Minibinder variants against ribosome maturation factor RimM

The target is ribosome maturation factor RimM from Tissierellia bacterium.

Target sequence: MKNRVALGKIVKSVGLRGDVKIQTYSSDSSLREGLRIYCAIDELLVEKLRPHKNMLVARFAGRDSIEDTKDLIGLEIYMDREDVELEDGEYLVRDLIGCEVFDRGVSVGHIEDIIQNTFQDIYVVEGKRSILIPAVDAFVKEIDIEALRIDVELIEGM

Starting binder: GNYELTEKDKKISSPEELLEAFKKVDLSEEQKRRREIFKEALKSMSDEDAVALAVLFGVILVREYGKNNPDIRSFIKRLVERLLIRRGYIQQ

Computed backbone of the complex, before any changes:
Amino acid sequence: MKNRVALGKIVKSVGLRGDVKIQTYSSDSSLREGLRIYCAIDELLVEKLRPHKNMLVARFAGRDSIEDTKDLIGLEIYMDREDVELEDGEYLVRDLIGCEVFDRGVSVGHIEDIIQNTFQDIYVVEGKRSILIPAVDAFVKEIDIEALRIDVELIEGM
Amino acid sequence: GNYELTEKDKKISSPEELLEAFKKVDLSEEQKRRREIFKEALKSMSDEDAVALAVLFGVILVREYGKNNPDIRSFIKRLVERLLIRRGYIQQ
């Protein structure tokens, strides 16, 4: 289980360009521009951040309109308590990108992206179709970075 | 819209309950089939793996609904949030 710390809650949209108001739980919030933060099933990259009264106003990468923020309103946000994996995580993510994925020995595509959230890493596999795979032992059986190979066992519906 | 958490939704405590709650959105026929497949698969999984699979269903739904459906996406995210809090994967 990843050790994440609650930062606060996204309370409403501000303006038309994707800014949101955040109520932090502590006045000493660690929220900063460039920080990757998480909510239930999303990760967000803080692109802009400024104080506004007793709250913060943030804009996240890729969320550039008011419509882009509506699914975030009311969600709690979290950051990784241990920043020890930032450098290692970057290299491991890069090592995973492009690995060929085999479902019981049959190639199903390659790692295109990794979704990180408060609970799990999810591999985004692109091949003949798009497949999302939780990075847990039930599905991911072996990872060989040197061979650029990941072995999985999928179930119907994945 | 009509995508507000009921009191029952706020008490979601199992992957089975989460999958059941997803019936409240208009699932495509493919998503309905996937939900039934996932429900059956949960029966033979450890609790931790079952949670991972139920959450995956939510992630799939959010990605398929796209940015033009913020109410539905928010609802899905909140349902998942309830399970994760209840199971101790997320802390207040």
């Amino acid at each position: 289980m990843k050790n994440r710390v609650a930062l606060g809650k996204i309370v409403k949209s501000v303006g038309l360009r994707g800014d949101v108001k955040i109520q932090t739980y502590s006045s000493d919030s660690s929220l900063r521009e460039g920080l990757r933060i998480y909510c239930a099933i999303d990760e967000l990259l803080v692109e802009k951040l400024r104080p506004h009264k007793n709250m913060l106003v943030a804009r996240f990468a890729g969320r550039d309109s008011i419509e882009d923020t509506k699914d975030l309103i009311g969600l709690e946000i979290y950051m990784d308590r241990e920043d020890v994996e930032l450098e290692d995580g970057e290299y491991l993510v890069r090592d995973l990108i492009g690995c060929e994925v085999f479902d019981r020995g049959v190639s199903v595509g390659h790692i295109e992206d990794i979704i990180q959230n408060t609970f799990q890493d999810i591999y985004v596999v692109e091949g003949k179709r798009s497949i999302l795979i939780p990075a847990v032992d039930a599905f991911v059986k072996e990872i060989d970075i040197e061979a650029l190979r990941i072995d999985v066992e999928l179930i119907e519906g994945m | 819209g009509n995508y507000e958490l009921t009191e029952k939704d706020k008490k979601i405590s199992s992957p089975e309950e989460l999958l059941e709650a997803f019936k409240k959105v208009d699932l495509s026929e493919e998503q309905k089939r996937r939900r039934e497949i996932f429900k059956e698969a949960l029966k033979s999984m450890s609790d931790e793996d079952a949670v991972a699979l139920a959450v995956l269903f939510g992630v799939i739904l959010v990605r398929e609904y796209g940015k033009n459906n913020p109410d539905i996406r928010s609802f899905i995210k909140r349902l998942v949030e309830r399970l994760l809090i209840r199971r101790g994967y997320i802390q207040q």

All the structures and binding effects described here are computed predictions, and none has been measured.

1. Ala41→Glu is predicted to destabilize the complex relative to the starting binder, which remains the incumbent. Ala41, on the binder's third helix, only grazes the target's Ile155. With glutamate there, the binder cannot be placed on the target with confidence, so there are no new contacts to compare. A likely explanation is that a longer, charged side chain is hard to accommodate beside a hydrophobic residue.

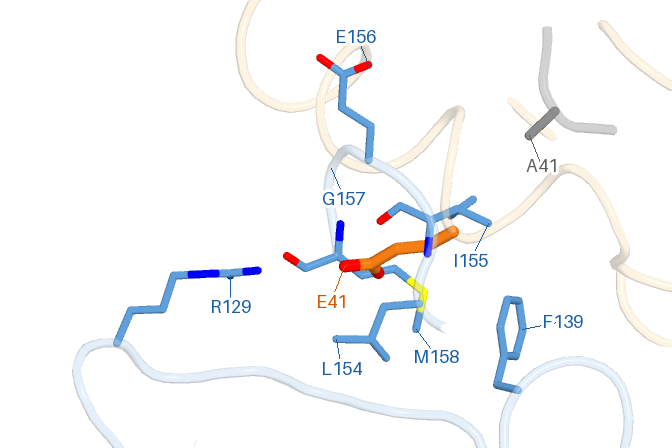
Ala41→Glu laid onto the earlier pose near target Phe139, Ile155 and Glu156, with the old side chain gray, the new one orange and target residues blue. The close-ups each come from a single predicted structure, whose polar contacts are dashed; some don't hold up in repeat predictions, and the text doesn't count them.

2. With Lys77→Met, predicted affinity falls, and the incumbent stays. Lys77 sits on the binder's fifth helix and makes no consistent contact with the target, yet exchanging it for an uncharged side chain of similar length leaves the binding mode uncertain. The contacts do not explain this result.

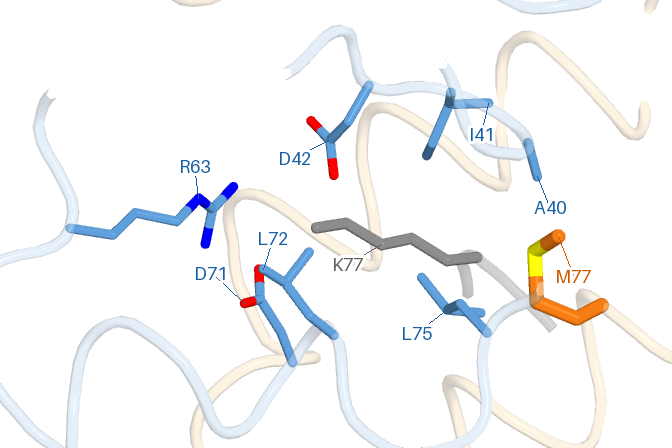
Lys77→Met laid onto the earlier pose, with target Ile41, Asp42, Asp71 and Leu72.

3. Lys77→Ile also scores below the incumbent and is set aside. Again no reliable pose emerges. Methionine is flexible and isoleucine is branched, but both remove a positive charge and add hydrophobic surface. That shared change may matter more than shape, although no specific interaction with the target supports the idea.

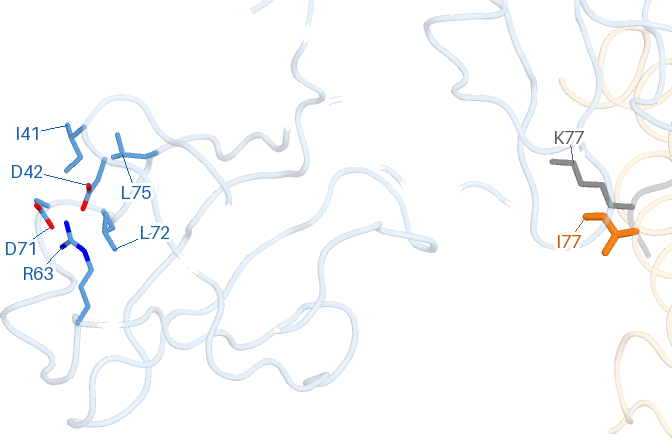
Lys77→Ile, with target Ile41, Asp42, Asp71 and Leu72.

4. Val55→Ile leaves predicted affinity essentially unchanged, so valine is retained. On the binder's fourth helix, Val55 rests against Phe119, an aromatic residue in a target loop, and isoleucine does the same. Both side chains are nonpolar and beta-branched. The extra carbon appears to fit, but it reaches no new partner.

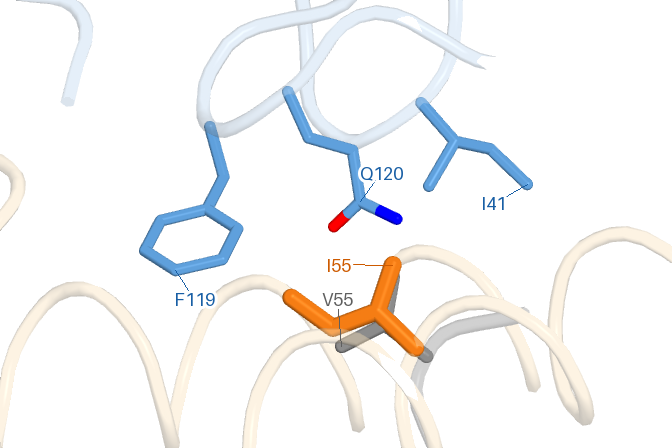
Val55→Ile, with target Ile41, Phe119 and Gln120.

5. Leu53→Arg + Arg73→Lys gives a predicted loss, and neither replacement is kept. Leu53, on the fourth helix, lies against the target's Phe139 and Ile155, whereas Arg73, on the fifth, has no regular partner on the target. The variant has no dependable docked arrangement. Putting a charge against two hydrophobic side chains is the more obvious suspect, since the other replacement conserves charge, but the two effects cannot be separated here.

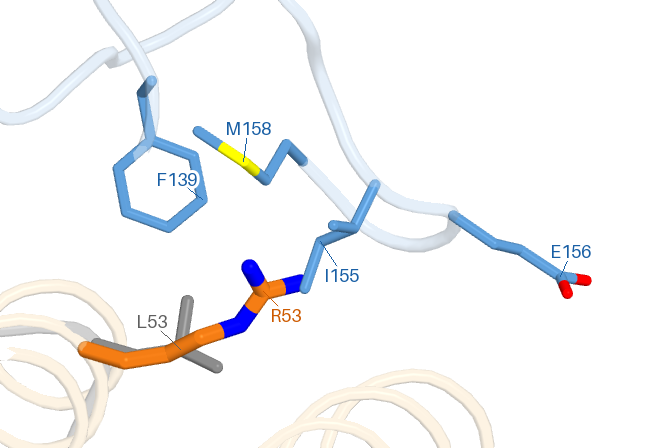
Leu53→Arg laid onto the earlier pose, with target Phe139, Ile155, Glu156 and Met158.

6. With Ile60→Met the modelled interface improves, and this variant becomes the incumbent. Isoleucine at this fourth-helix position makes only marginal contact with the target's Leu132. Methionine instead settles against Met158, the last residue of the target sequence. Its longer, unbranched side chain probably reaches a nonpolar surface that isoleucine cannot, extending a patch already covered by the binder's Phe38 and Leu56.

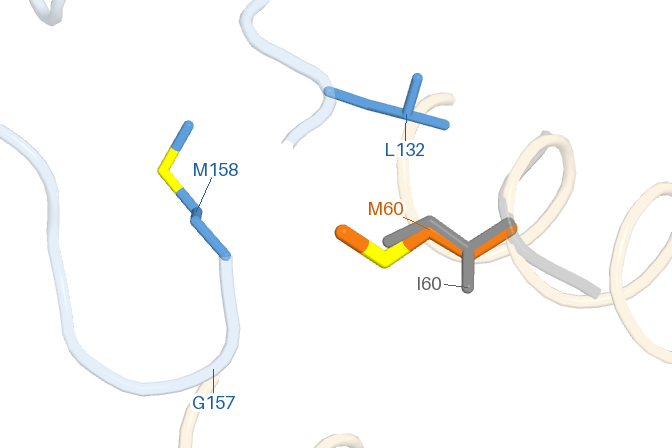
Ile60→Met, with target Leu132, Gly157 and Met158.

7. Arg34→Met + Met45→Leu is predicted to destabilize the complex severely, and the Met60 design stands. Arg34, on the third helix, lies against the target's Gly157 and hydrogen-bonds to its backbone. Met45, in the loop between the third and fourth helices, contacts the target's Phe139. The variant's position on the target is unresolved. A methionine side chain cannot donate arginine's hydrogen bond, and leucine has less reach than methionine, so either replacement could be responsible.

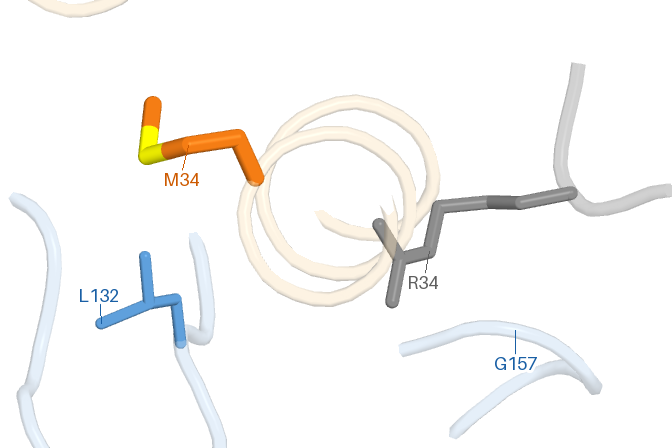
Arg34→Met laid onto the earlier pose, with target Leu132 and Gly157.

8. Arg34→Gln + Leu84→Val scores far below the incumbent and is dropped. Alongside the change at Arg34, it shortens a fifth-helix leucine that helps surround the target's Phe119. No trustworthy pose is obtained. Glutamine can donate hydrogen bonds, but it is neutral and may be too short to reach the target's Gly157, while valine may fall short of the aromatic ring. Two large predicted losses now involve Arg34, though each includes a second interface replacement.

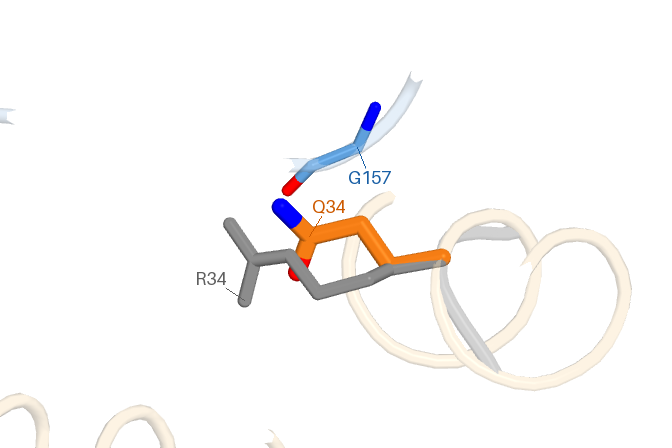
Arg34→Gln laid onto the earlier pose, with target Gly157.

9. For Val59→Phe, predicted affinity falls, and the incumbent keeps its valine. Val59, on the fourth helix, touches Ile122 on a target strand. Phenylalanine keeps that contact and adds the target's Ile41 and Ile115, but the binder's Leu56 loses its own contact with Ile122. In this design the ring may gain its partners at the expense of a neighbour's packing. Touching more residues does not necessarily mean fitting better.

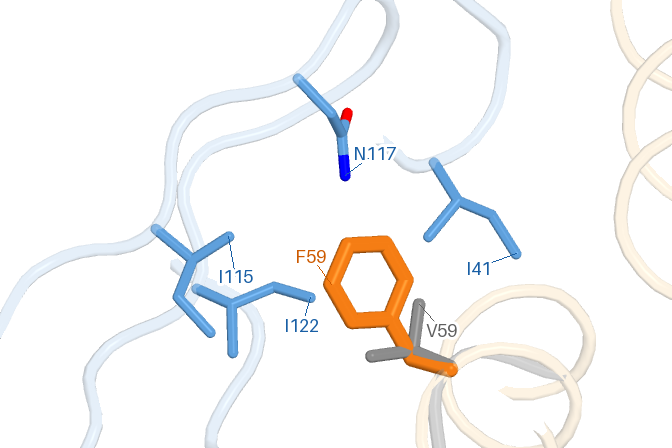
Val59→Phe, with the old binder laid onto the new pose beside target Ile41, Ile115, Asn117 and Ile122.

10. The modelled interface deteriorates sharply with Phe38→Gln + Ile90→Val, so both are discarded. In the incumbent, Phe38 on the third helix spans the target's Ile155, Gly157 and Met158, and Ile90, in the binder's tail, leans on the target's Thr118. The variant cannot be docked with any certainty. Trading a broad aromatic surface for a polar amide seems more disruptive than trimming one carbon from isoleucine, although the pairing leaves that as an inference.

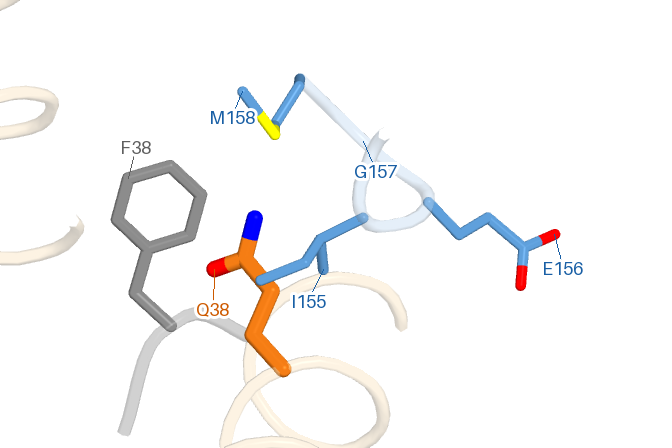
Phe38→Gln, with target Ile155, Glu156, Gly157 and Met158.

11. Met45→Val brings a large predicted loss, and methionine stays. The binder's Met45 reaches from its loop to the target's Phe139, and with valine there is no well-defined binding mode. Because valine is also nonpolar, length and flexibility are probably what is missing. Position 45 is thus sensitive on its own, which is a reason not to blame the outcome of variant 7 solely on Arg34.

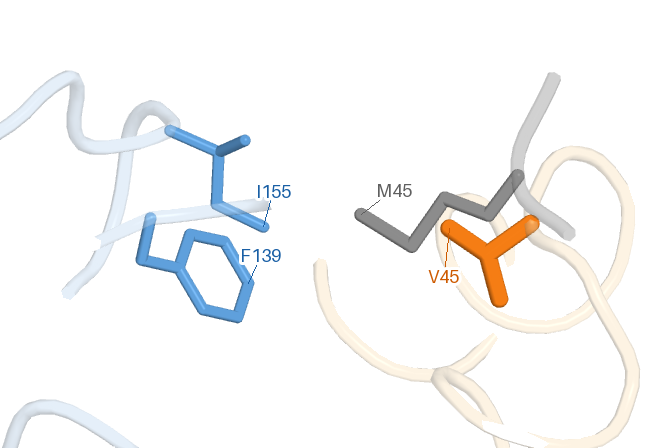
Met45→Val, with target Phe139 and Ile155.

12. With Met60→Ala, predicted affinity falls steeply, and the incumbent is unchanged. Alanine's single methyl group is unlikely to reach the target's Met158 as methionine does, and the placement of the whole binder becomes doubtful. Together with variant 6, this suggests that position 60 needs nonpolar bulk. Isoleucine supports a defined pose, methionine fits better, and alanine probably leaves a gap.

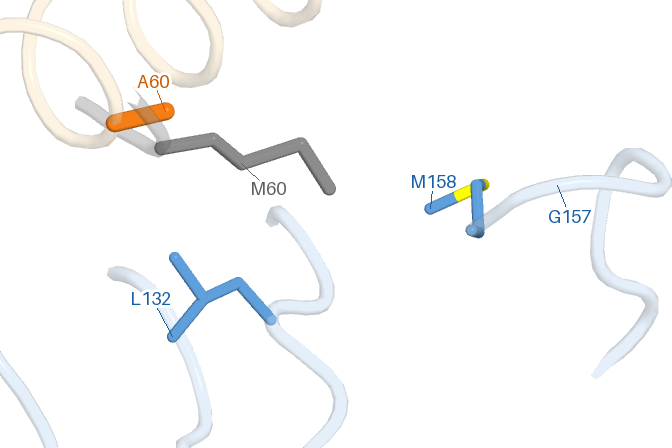
Met60→Ala, with target Leu132, Gly157 and Met158.

13. Lys11→Asn + Arg86→Lys is predicted to stabilize the complex, and both replacements join Met60 in the new incumbent. Position 11 is on the binder's first helix and position 86 on its fifth. Neither has a persistent target contact before or after the change, so the contacts offer no explanation. An indirect effect on the binder's fold or overall charge is possible, and neither replacement can be credited individually.

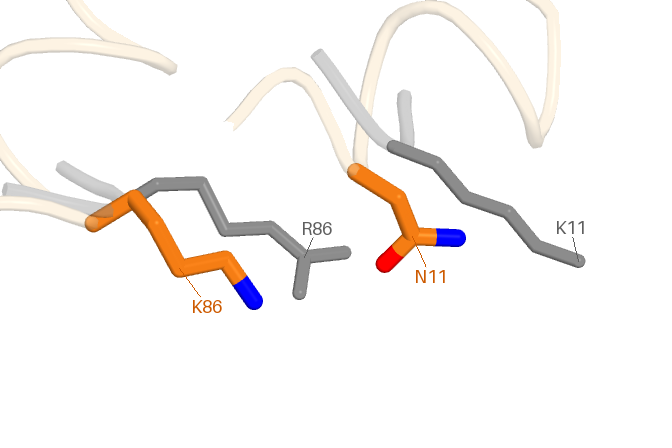
Lys11→Asn + Arg86→Lys, with no target residue close enough to be drawn.

14. Leu53→Met + Val55→Thr scores well below the new incumbent, a large predicted loss, and is not carried forward. Met53 keeps leucine's contacts with the target's Phe139 and Ile155 and adds Met158. Thr55 still touches the target's Phe119 and adds Gln120. Meanwhile, the binder's Phe38 loses contact with Ile155. Methionine may crowd Phe38, and threonine brings a hydroxyl to a site where nonpolar valine and isoleucine both work. Either could outweigh the added contacts.

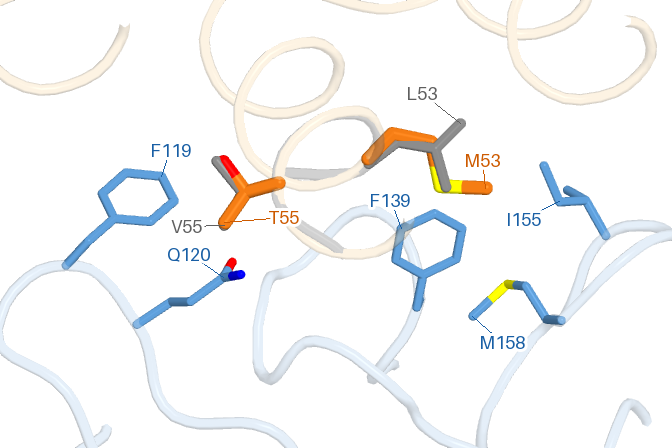
Leu53→Met + Val55→Thr, with target Phe119, Gln120, Phe139, Ile155 and Met158.

15. With Leu53→Tyr, the modelled interface deteriorates greatly, so leucine remains. Tyrosine contacts the target's Phe139, Ile155 and Met158 and even hydrogen-bonds to the backbone of Glu156. However, the binder shifts on the target: its Phe38 separates from Ile155 and Met158, and its Met45 from Phe139. The ring appears to take space that these neighbours need. All three variants that lengthen this side chain give predicted losses, and this one isolates the position.

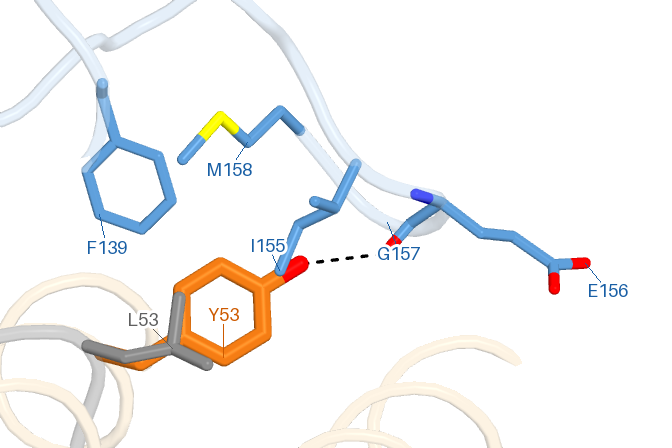
Leu53→Tyr, with target Phe139, Ile155, Glu156, Gly157 and Met158.

16. Glu48→Leu yields a predicted gain and is added to the incumbent. Glu48, near the start of the fourth helix, has no lasting contact with the target, whereas leucine lies against the target's Phe119 and Gln120. The binder already approaches Phe119 through Val51, Ala52, Val55, Leu84 and Tyr89. Replacing a carboxylate with a nonpolar side chain probably covers more of that ring, and it does so with no apparent cost to the neighbours.

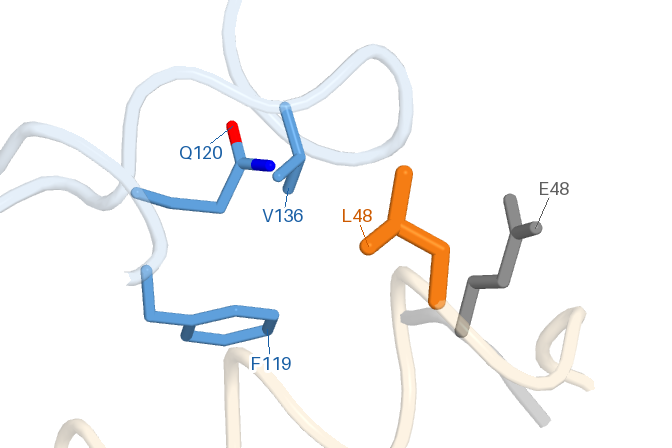
Glu48→Leu, with target Phe119, Gln120 and Val136.

17. With Val59→Phe + Ile90→Thr, predicted affinity rises, and the variant takes over as incumbent. Phe59 contacts the target's Ile122, as valine does, while Thr90 only brushes the target's Thr118, which isoleucine rests against. Unlike in variant 9, the ring does not engage the target's Ile41 or Ile115, and the binder's Leu56 keeps its contact with Ile122. The ring may therefore sit more comfortably here. However, this binder also differs from variant 9 at positions 11, 48, 86 and 90, so the gain cannot be assigned to either replacement alone.

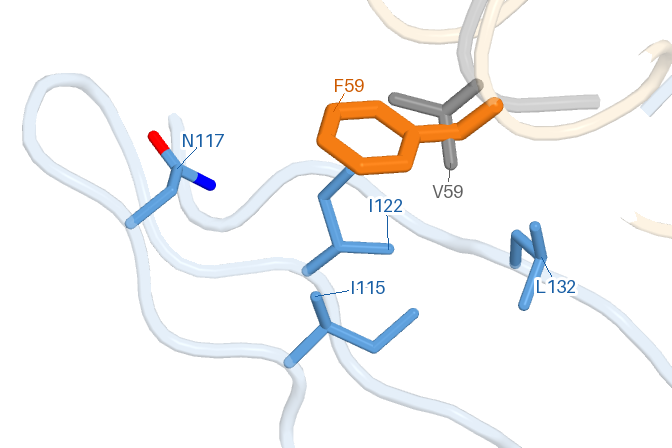
Val59→Phe, with target Ile115, Asn117, Ile122 and Leu132.

Variant 17 is the best design overall. It carries Lys11→Asn + Glu48→Leu + Val59→Phe + Ile60→Met + Arg86→Lys + Ile90→Thr, scores far above the starting binder, and has a confidently predicted interface.

Final binder: GNYELTEKDKNISSPEELLEAFKKVDLSEEQKRRREIFKEALKSMSDLDAVALAVLFGFMLVREYGKNNPDIRSFIKRLVERLLIKRGYTQQ

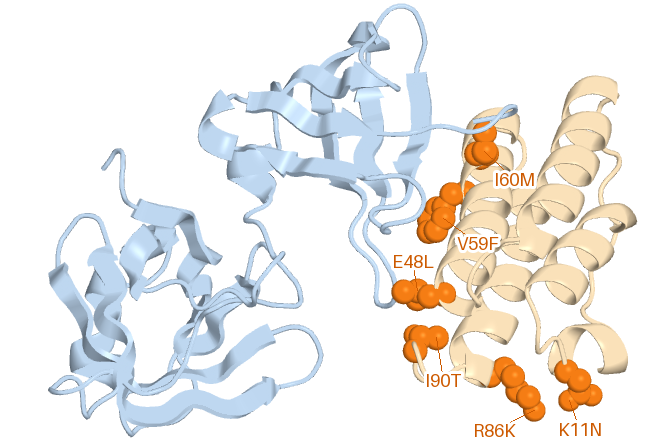
The whole final complex, with the target pale blue, the binder pale orange and the side chains that differ from the start as orange spheres.

The predictions favor a largely hydrophobic interface built around the binder's fourth helix. The target's Phe119 is best surrounded by nonpolar groups, here from Leu48, Val51, Ala52, Val55, Leu84 and Tyr89, with isoleucine an equal alternative at 55. Along the target's strands, the binder's Leu56 covers Ile122, Leu132 and Pro134 while also reaching Met158. Position 59 supplies a further nonpolar contact to Ile122, with phenylalanine favored only in the final combination.

Around the target's Phe139, Ile155 and Met158, the predictions favor closely matched shapes: leucine at binder position 53, long and flexible methionines at 45 and 60, a small residue at 41, and probably an aromatic ring at 38. Two arginines add hydrogen bonds in the final model, Arg34 to the backbone of the target's Gly157 and Arg63 to its Ser130. Both seem worth keeping, though neither is tested alone.

The predictions argue against placing charge beside the target's Ile155, shortening either methionine, making binder position 77 hydrophobic, or enlarging position 53. Added bulk is favored where it reaches nonpolar target surface and leaves the neighbouring contacts intact.